Biochemist: The target is a dehydratase from Pseudomonadota: MNEELYEEIQVGFHLPAFQAPPVSRQALAIYCGASGDHNPIHVDIDFAKSAGLDDVIAHGMLVMAYAGRMLTNWMPQSSIKNFDIRFLNMTEIGEKICSNGVVREKFIEANQKFLVVEVLAKGQDGLSKLSGSATLSFP

The starting minibinder is: DDDDLEDLLDFLEELIEDANYDFEYDEDDDSVRIDRDEGKKRKKFDRFVKAFLAGLLIVDWEEYMPDDPDLFLEAIDAFNDFFDELN

Structure prediction before any mutation:
């Protein structure tokens, strides 16, 4: 069980990174339908250009899901008790987003074990797309 | 292909059954908070929970789309059918 893993994890531990595939137009089109976010800035290049952009941009929530996948690659989805982020920069078509996490807190509350992970998603250009934290439970 | 479909449906069931989340967006900070509520029965999901889960699904399956695009599209259809049934 994960209790031995929990005891071995120290503040400063780096989670395995998650490297998302390049943002594709097809993924954004499908995501519009699956998410219900139909903002044309994500799928209509003529609309994006009229708004002053060079091309369509990814949904912020899709980038949050990239960071979420880093967490769920490491621990079950149900272990995520809180996930709190701020969006920082837009994600352009074709970008590869890498999500990283660092353990910042370990604590026990009501006999339950928790970690607080600092979360950062960055593009290959080094610009941060979002940052925040997640609280994960361990059995 | 029937085994692949069964595995897909099992994955979607787990993804959605584990999604007892409350979602809050703060326009002033452009921030999102998701909090899990272990004591609630599943209810209608707001669009932000759907958006988060859709993202997890698409990221998980986008890696396989070049090899099996039909299964990937079936996953998206099944996901949307589930949420249509809840509303």
């Amino acid at each position: 069980m994960n209790e031995e893993l929990y005891e071995e994890i120290q503040v400063g531990f780096h989670l395995p990174a998650f490297q998302a595939p390049p943002v594709s137009r097809q993924a954004l089109a499908i995501y519009c339908g699956a998410s219900g976010d139909h903002n044309p800035i994500h799928v209509d290049i003529d609309f994006a250009k009229s708004a002053g952009l060079d091309d369509v941009i990814a949904h912020g929530m899709l980038v949050m899901a990239y960071a979420g996948r880093m967490l769920t690659n490491w621990m079950p989805q149900s272990s995520i008790k809180n996930f709190d982020i701020r969006f920082l920069n837009m994600t352009e078509i074709g970008e590869k987003i890498c999500s990283n996490g660092v353990v910042r807190e370990k604590f026990i509350e009501a006999n339950q074990k928790f970690l607080v992970v600092e979360v950062l998603a960055k593009g290959q250009d080094g610009l941060s797309k979002l940052s925040g934290s997640a609280t994960l439970s361990f059995p | 292909d029937d085994d692949d479909l069964e595995d897909l449906l099992d994955f979607l069931e787990e993804l959605i059954e584990d999604a007892n989340y409350d979602f809050e967006y703060d326009e002033d900070d452009d921030s999102v908070r998701i909090d899990r509520d272990e004591g609630k029965k599943r209810k209608k999901f707001d669009r932000f929970v759907k958006a988060f889960l859709a993202g997890l699904l698409i990221v998980d399956w986008e890696e396989y789309m070049p090899d099996d695009p039909d299964l990937f599209l079936e996953a998206i259809d099944a996901f949307n059918d589930f949420f249509d049934e809840l509303n």

Structural biologist: All structures and binding effects here are computed, not measured, and may be mistaken.

Biochemist: What do the binder replacements Y21D and F79W do?

Structural biologist: Binder Tyr21 hydrogen-bonds to the target backbone at Gln77 and Ile80, and Phe79 touches target Ala34. Computed binding goes down sharply. Trp79 bonds to Ala34's backbone, but Asp21 has no steady contact, probably because it lacks tyrosine's reach.

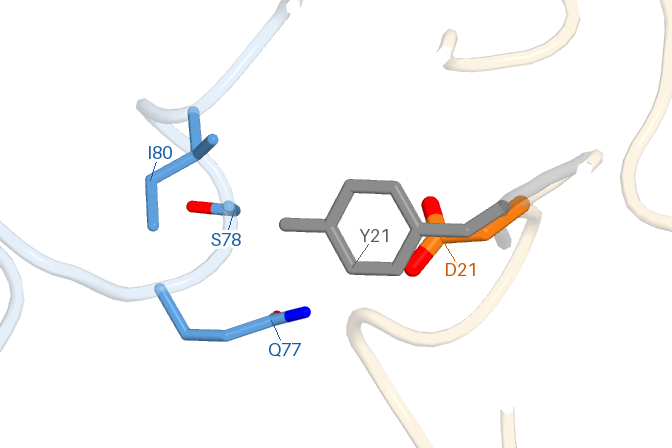
Y21D, with the old side chain gray, the new one orange, and target Gln77, Ser78 and Ile80 blue. Only one of the repeated predictions is pictured each time, with dashes for its possible hydrogen bonds; the description keeps to bonds found in a majority of the models.

Biochemist: What about V32A and I34L?

Structural biologist: Both sit on the binder's second strand, which pairs with a target strand, and both touch target Met64. Predicted binding is essentially unchanged, so the start remains the incumbent, our best so far. Ala32 loses target Met61 while Leu34 adds packing against target Phe83. The backbone pairing survives, which may explain the tolerance.

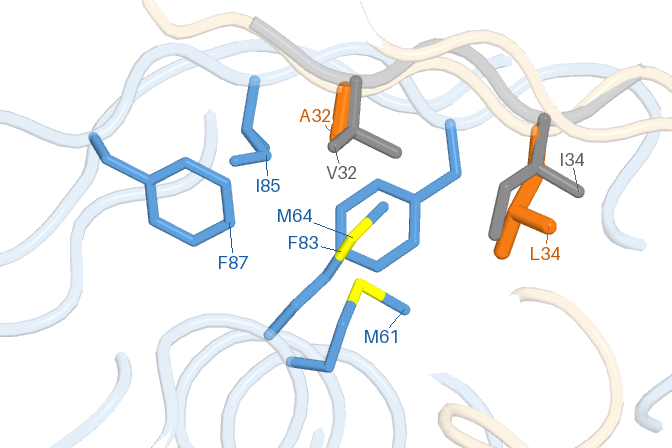
V32A and I34L beside target Met61, Met64, Phe83, Ile85 and Phe87.

Biochemist: And D35H with A54W?

Structural biologist: Binder Asp35 hydrogen-bonds to target Asn82, and Ala54, in the second helix, nestles against target Tyr31, Ala34 and Ser35. This design underperforms in silico. His35 touches Asn82 without the bond, and Trp54 keeps only Ala34, suggesting it is too bulky for that niche.

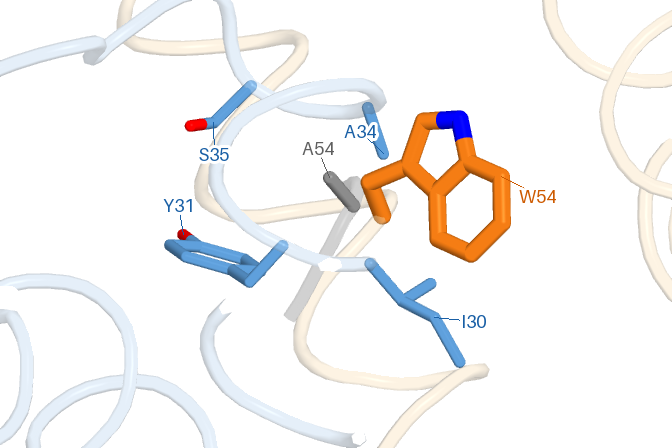
A54W near target Ile30, Tyr31, Ala34 and Ser35.

Biochemist: Suppose Y21D comes with A51L?

Structural biologist: Binder Tyr21 holds the target backbone, as before, while Ala51 meets target Met61 and bonds through its backbone to target Tyr31. The modelled interface deteriorates badly. No reliable binding arrangement emerges, so contacts cannot explain it, though a repeated large loss casts suspicion on Asp21.

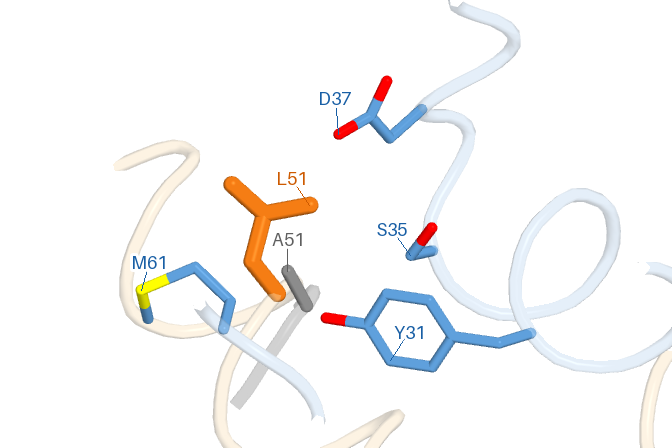
A51L among target Tyr31, Ser35, Asp37 and Met61.

Biochemist: How do F52H and N80Y fare?

Structural biologist: Binder Phe52 lies against target Met61, Met64, Ala65, Gly68 and Phe83, whereas Asn80 only grazes target Gly33 and Ala34. Predicted binding is reduced. Tyr80 gains packing and a bond to target Ile30's backbone, but His52 retains only Phe83. A polar ring probably suits that greasy patch poorly.

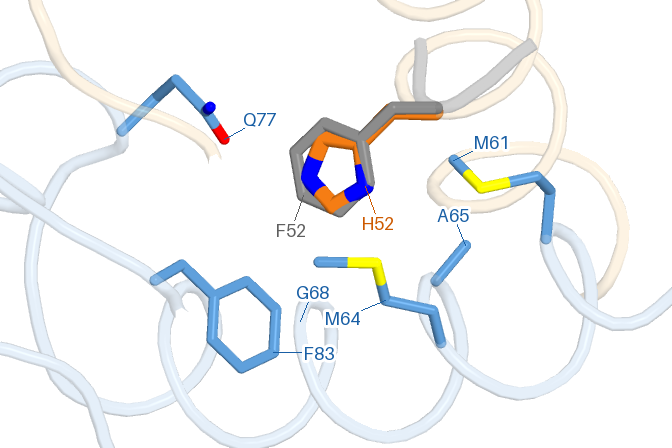
F52H facing target Met61, Met64, Ala65, Gly68 and Phe83.

Biochemist: What happens with D60Y and I76V?

Structural biologist: Binder Asp60 forms a salt bridge with target Arg69, and Ile76, in the third helix, touches target Ile30. Computed binding goes up, making this the incumbent. Tyr60 has no steady partner, but binder Glu63 takes over the bridge and touches target Phe18, while Val76 meets target Ala34. Either rearrangement could be responsible.

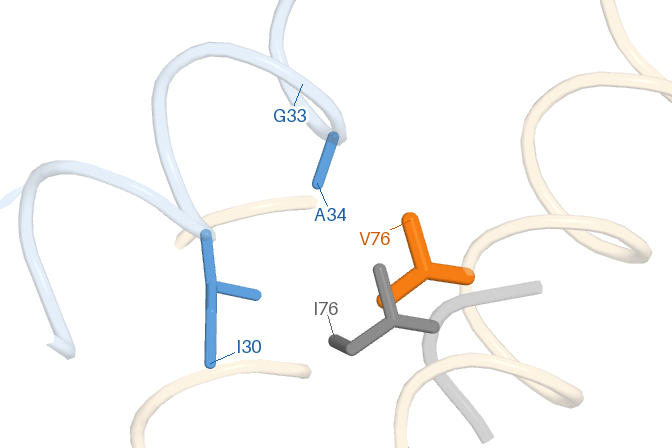
I76V beside target Ile30, Gly33 and Ala34.

Biochemist: From there, what about A54S and G55A?

Structural biologist: Binder Ala54 occupies its niche, and Gly55 skims target Tyr31, Leu62 and Ala65. Predicted binding is greatly reduced. Ser54 adds a bond to target Ala34's backbone and Ala55 presses on Tyr31 and Leu62, yet binder Asp18 loses target Gln77. Even a little extra bulk here may shift the binder.

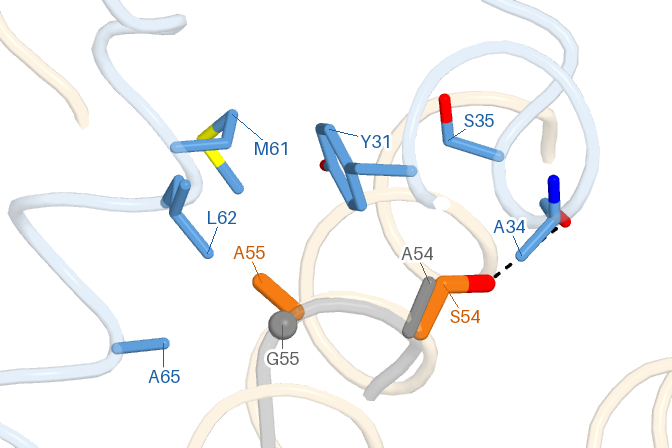
A54S and G55A against target Tyr31, Ala34, Ser35, Leu62 and Ala65.

Biochemist: And E62Y with P69L?

Structural biologist: Binder Glu62 rests on target Pro21, and Pro69 hardly reaches target Gln26. Computed binding stays about level, and neither is kept. Tyr62 adds target Ala27 and Leu69 finds target Ile30, but binder Glu63 leaves target Phe18, perhaps offsetting those gains.

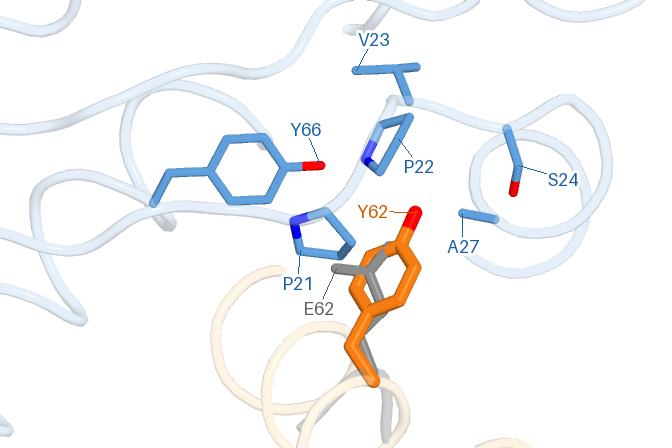
E62Y near target Pro21, Ser24, Ala27 and Tyr66.

Biochemist: What do K50R and L53P do?

Structural biologist: In the binder's second helix, Lys50 brushes target Ala34 and Ser35, and Leu53 brushes target Gln77. The modelled interface deteriorates. Arg50 settles against Ser35, while Pro53 makes no lasting contact. Proline lacks the backbone hydrogen-bond donor a helix needs, so it may distort this one.

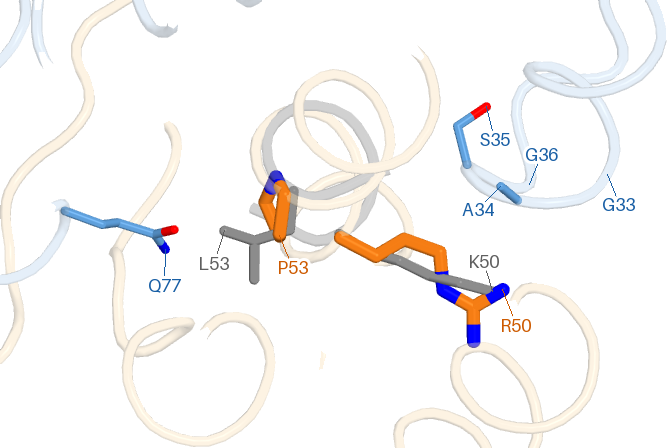
K50R and L53P with target Ala34, Ser35 and Gln77.

Biochemist: How about D35N and E63K?

Structural biologist: Binder Asp35 bonds to target Asn82, and Glu63 engages target Arg69 and Phe18. Computed binding goes down. Asn35 preserves its bond, but Lys63 loses both partners. Placing a positive charge near arginine is the likelier cause.

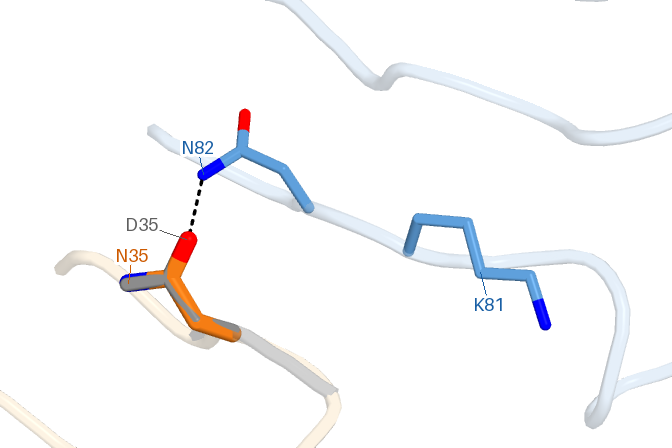
D35N beside target Lys81 and Asn82.

Biochemist: What comes of A54T and W61Y?

Structural biologist: Binder Ala54 sits by target Tyr31, Ala34 and Ser35, while Trp61 covers target Gln26, Ala27 and Ile30. In silico, the design underperforms by a wide margin. Thr54 keeps its neighbours, but Tyr61 disengages and the binder's first helix loses hydrogen bonds to target Gln77. Both crowding by threonine and the smaller ring could contribute.

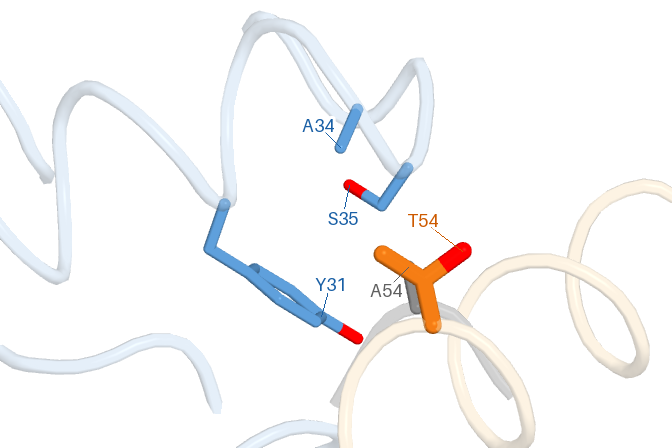
A54T against target Tyr31, Ala34 and Ser35.

Biochemist: And F11Y with F72I?

Structural biologist: Binder Phe11, in the first helix, has no stable target contact, and Phe72 touches target Ile30. The modelled interface improves, and both replacements carry forward. Tyr11 hydrogen-bonds to target Arg69, while Ile72 still covers Ile30. The new hydroxyl may help, or the smaller hydrophobic residue may fit better.

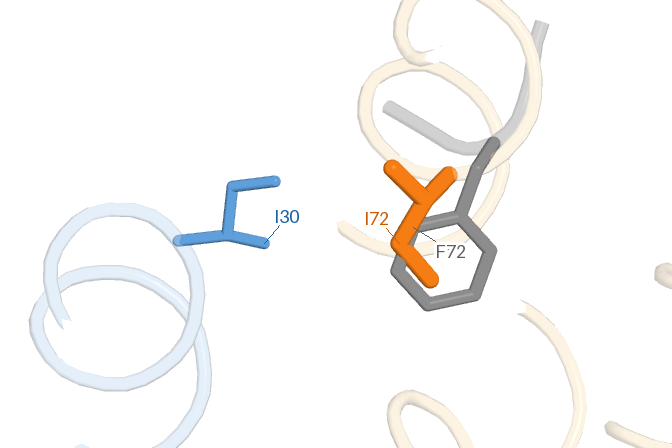
F72I beside target Ile30.

Biochemist: What about L15F and V76A?

Structural biologist: Binder Leu15 bonds through its backbone to target Gln77, and Val76 contacts target Ala34. Computed binding goes down steeply. Phe15 now leans on Gln77, binder Asp18 loses its hold there, and Ala76 scarcely reaches the target. One side chain may be too large and the other too small.

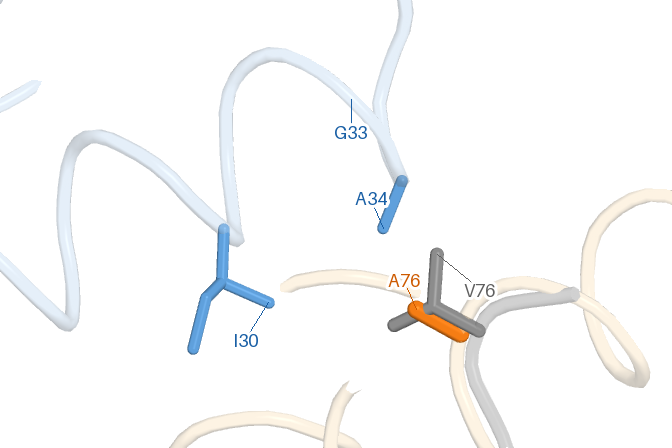
V76A near target Ile30, Gly33 and Ala34.

Biochemist: How do D18L and F52M compare with the incumbent?

Structural biologist: Binder Asp18 touches target Gln77 and Ser78, with a backbone bond to the former, and Phe52 spans target Met64, Ala65, Gly68 and Phe83. Predicted binding is reduced. Leu18 keeps only packing against Gln77, while Met52 trades Gly68 and Phe83 for target Met61. Losing either the bond or the broad aromatic face could explain it.

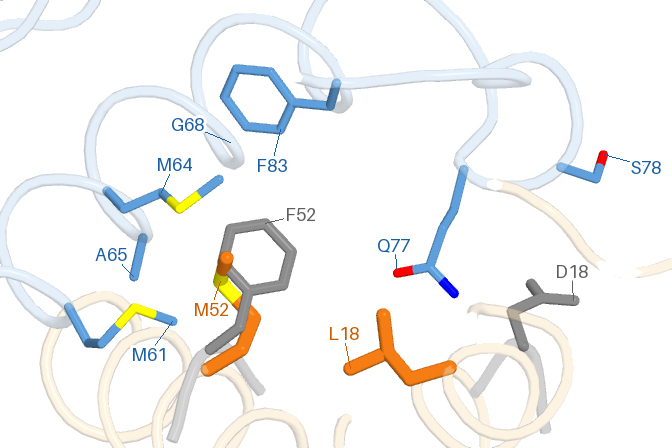
F52M and D18L with target Met61, Met64, Gly68, Gln77, Ser78 and Phe83.

Biochemist: What if F23V accompanies I34L?

Structural biologist: Binder Phe23, on the first strand, touches target Met61, and Ile34 touches target Met64. This design outperforms the incumbent in silico and replaces it. Val23 has no steady contact, but binder Val32 now reaches Met61, and Leu34 adds a backbone bond to target Asn82. The strands may settle together better, though neither replacement appears alone.

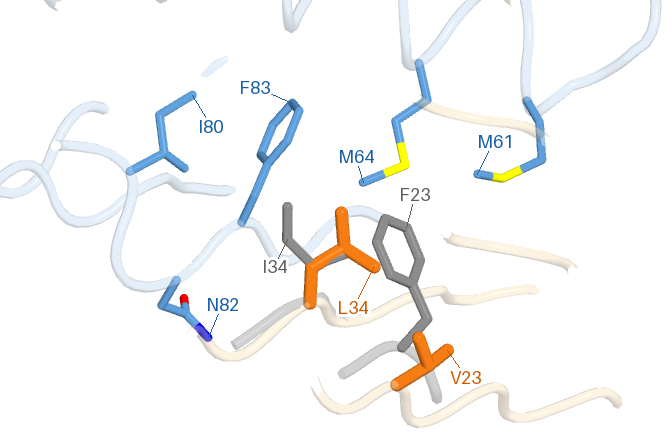
I34L and F23V near target Met61, Met64, Asn82 and Phe83.

Biochemist: And E38D with R47K?

Structural biologist: Glu38, in a binder loop, forms a salt bridge with target Lys81, while Arg47 has no regular target partner. Predicted binding is about the same, so the incumbent stays. Asp38 keeps the bridge and Lys47 remains unengaged, so conserving charge seems sufficient.

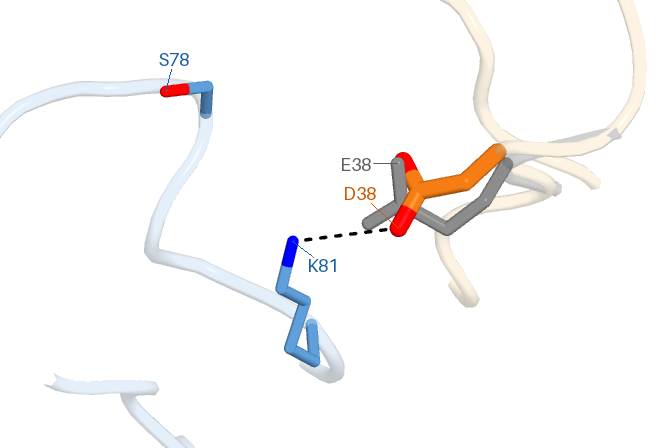
E38D beside target Ser78 and Lys81.

Biochemist: What do G55K and L56H do?

Structural biologist: Binder Gly55 lies close to target Tyr31, Leu62 and Ala65, and Leu56 rests on target Ala65, Gly68 and Arg69. The modelled interface deteriorates severely. Both new residues reach target Thr72 and Gln77, while binder Leu15 and Asp18 lose their bonds to Gln77. Lysine probably cannot fit in glycine's space without displacing the helix.

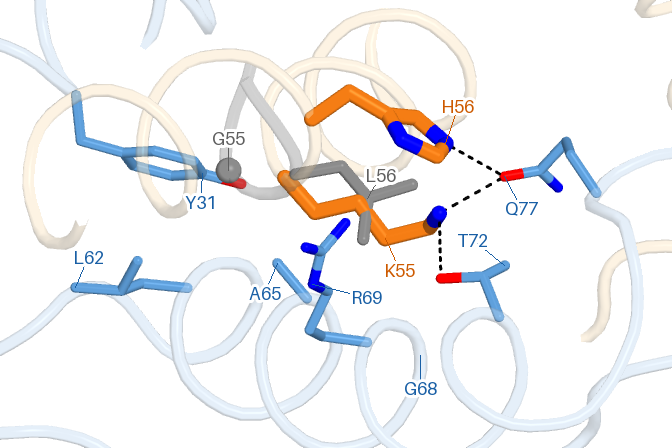
G55K and L56H among target Ala65, Gly68, Arg69, Thr72 and Gln77.

Biochemist: Which design is best overall?

Structural biologist: The one carrying F11Y, F23V, I34L, D60Y, F72I and I76V. Its predicted binding is greatly improved over the start, and its interface is modelled with confidence: DDDDLEDLLDYLEELIEDANYDVEYDEDDDSVRLDRDEGKKRKKFDRFVKAFLAGLLIVYWEEYMPDDPDLILEAVDAFNDFFDELN

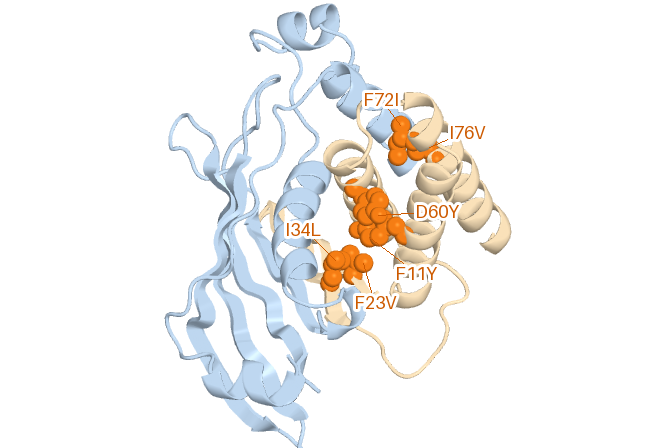
The final complex, with the target pale blue, the binder pale orange, and side chains that differ from the start as orange spheres.

Biochemist: So what does this target want from a binder?

Structural biologist: The predictions favor a binder strand, residues 30 to 36, paired with the target backbone from Lys81 to Phe87, with hydrophobic Val32 and Leu34 facing target Met64. Alongside it, they favor a helix offering aromatic Phe52 and aliphatic Leu56 to the patch around target Ala65 and Gly68, with tiny Ala54 and Gly55 near target Tyr31. Binder Trp61, Ile72 and Val76 supply hydrophobic cover for target Ile30 and Ala34.

Around that core, they favor polar anchors: binder Tyr21 reaching the target backbone, the backbone of binder Leu15 and Asp18 bonding to target Gln77, and acidic residues at binder positions 38 and 63 opposite target Lys81 and Arg69.

Because the replacements come in pairs, individual blame is uncertain. Still, the predictions argue against enlarging binder positions 54 and 55, shortening Tyr21, giving up Phe52, putting proline inside the second helix, or reversing the charge of Glu63.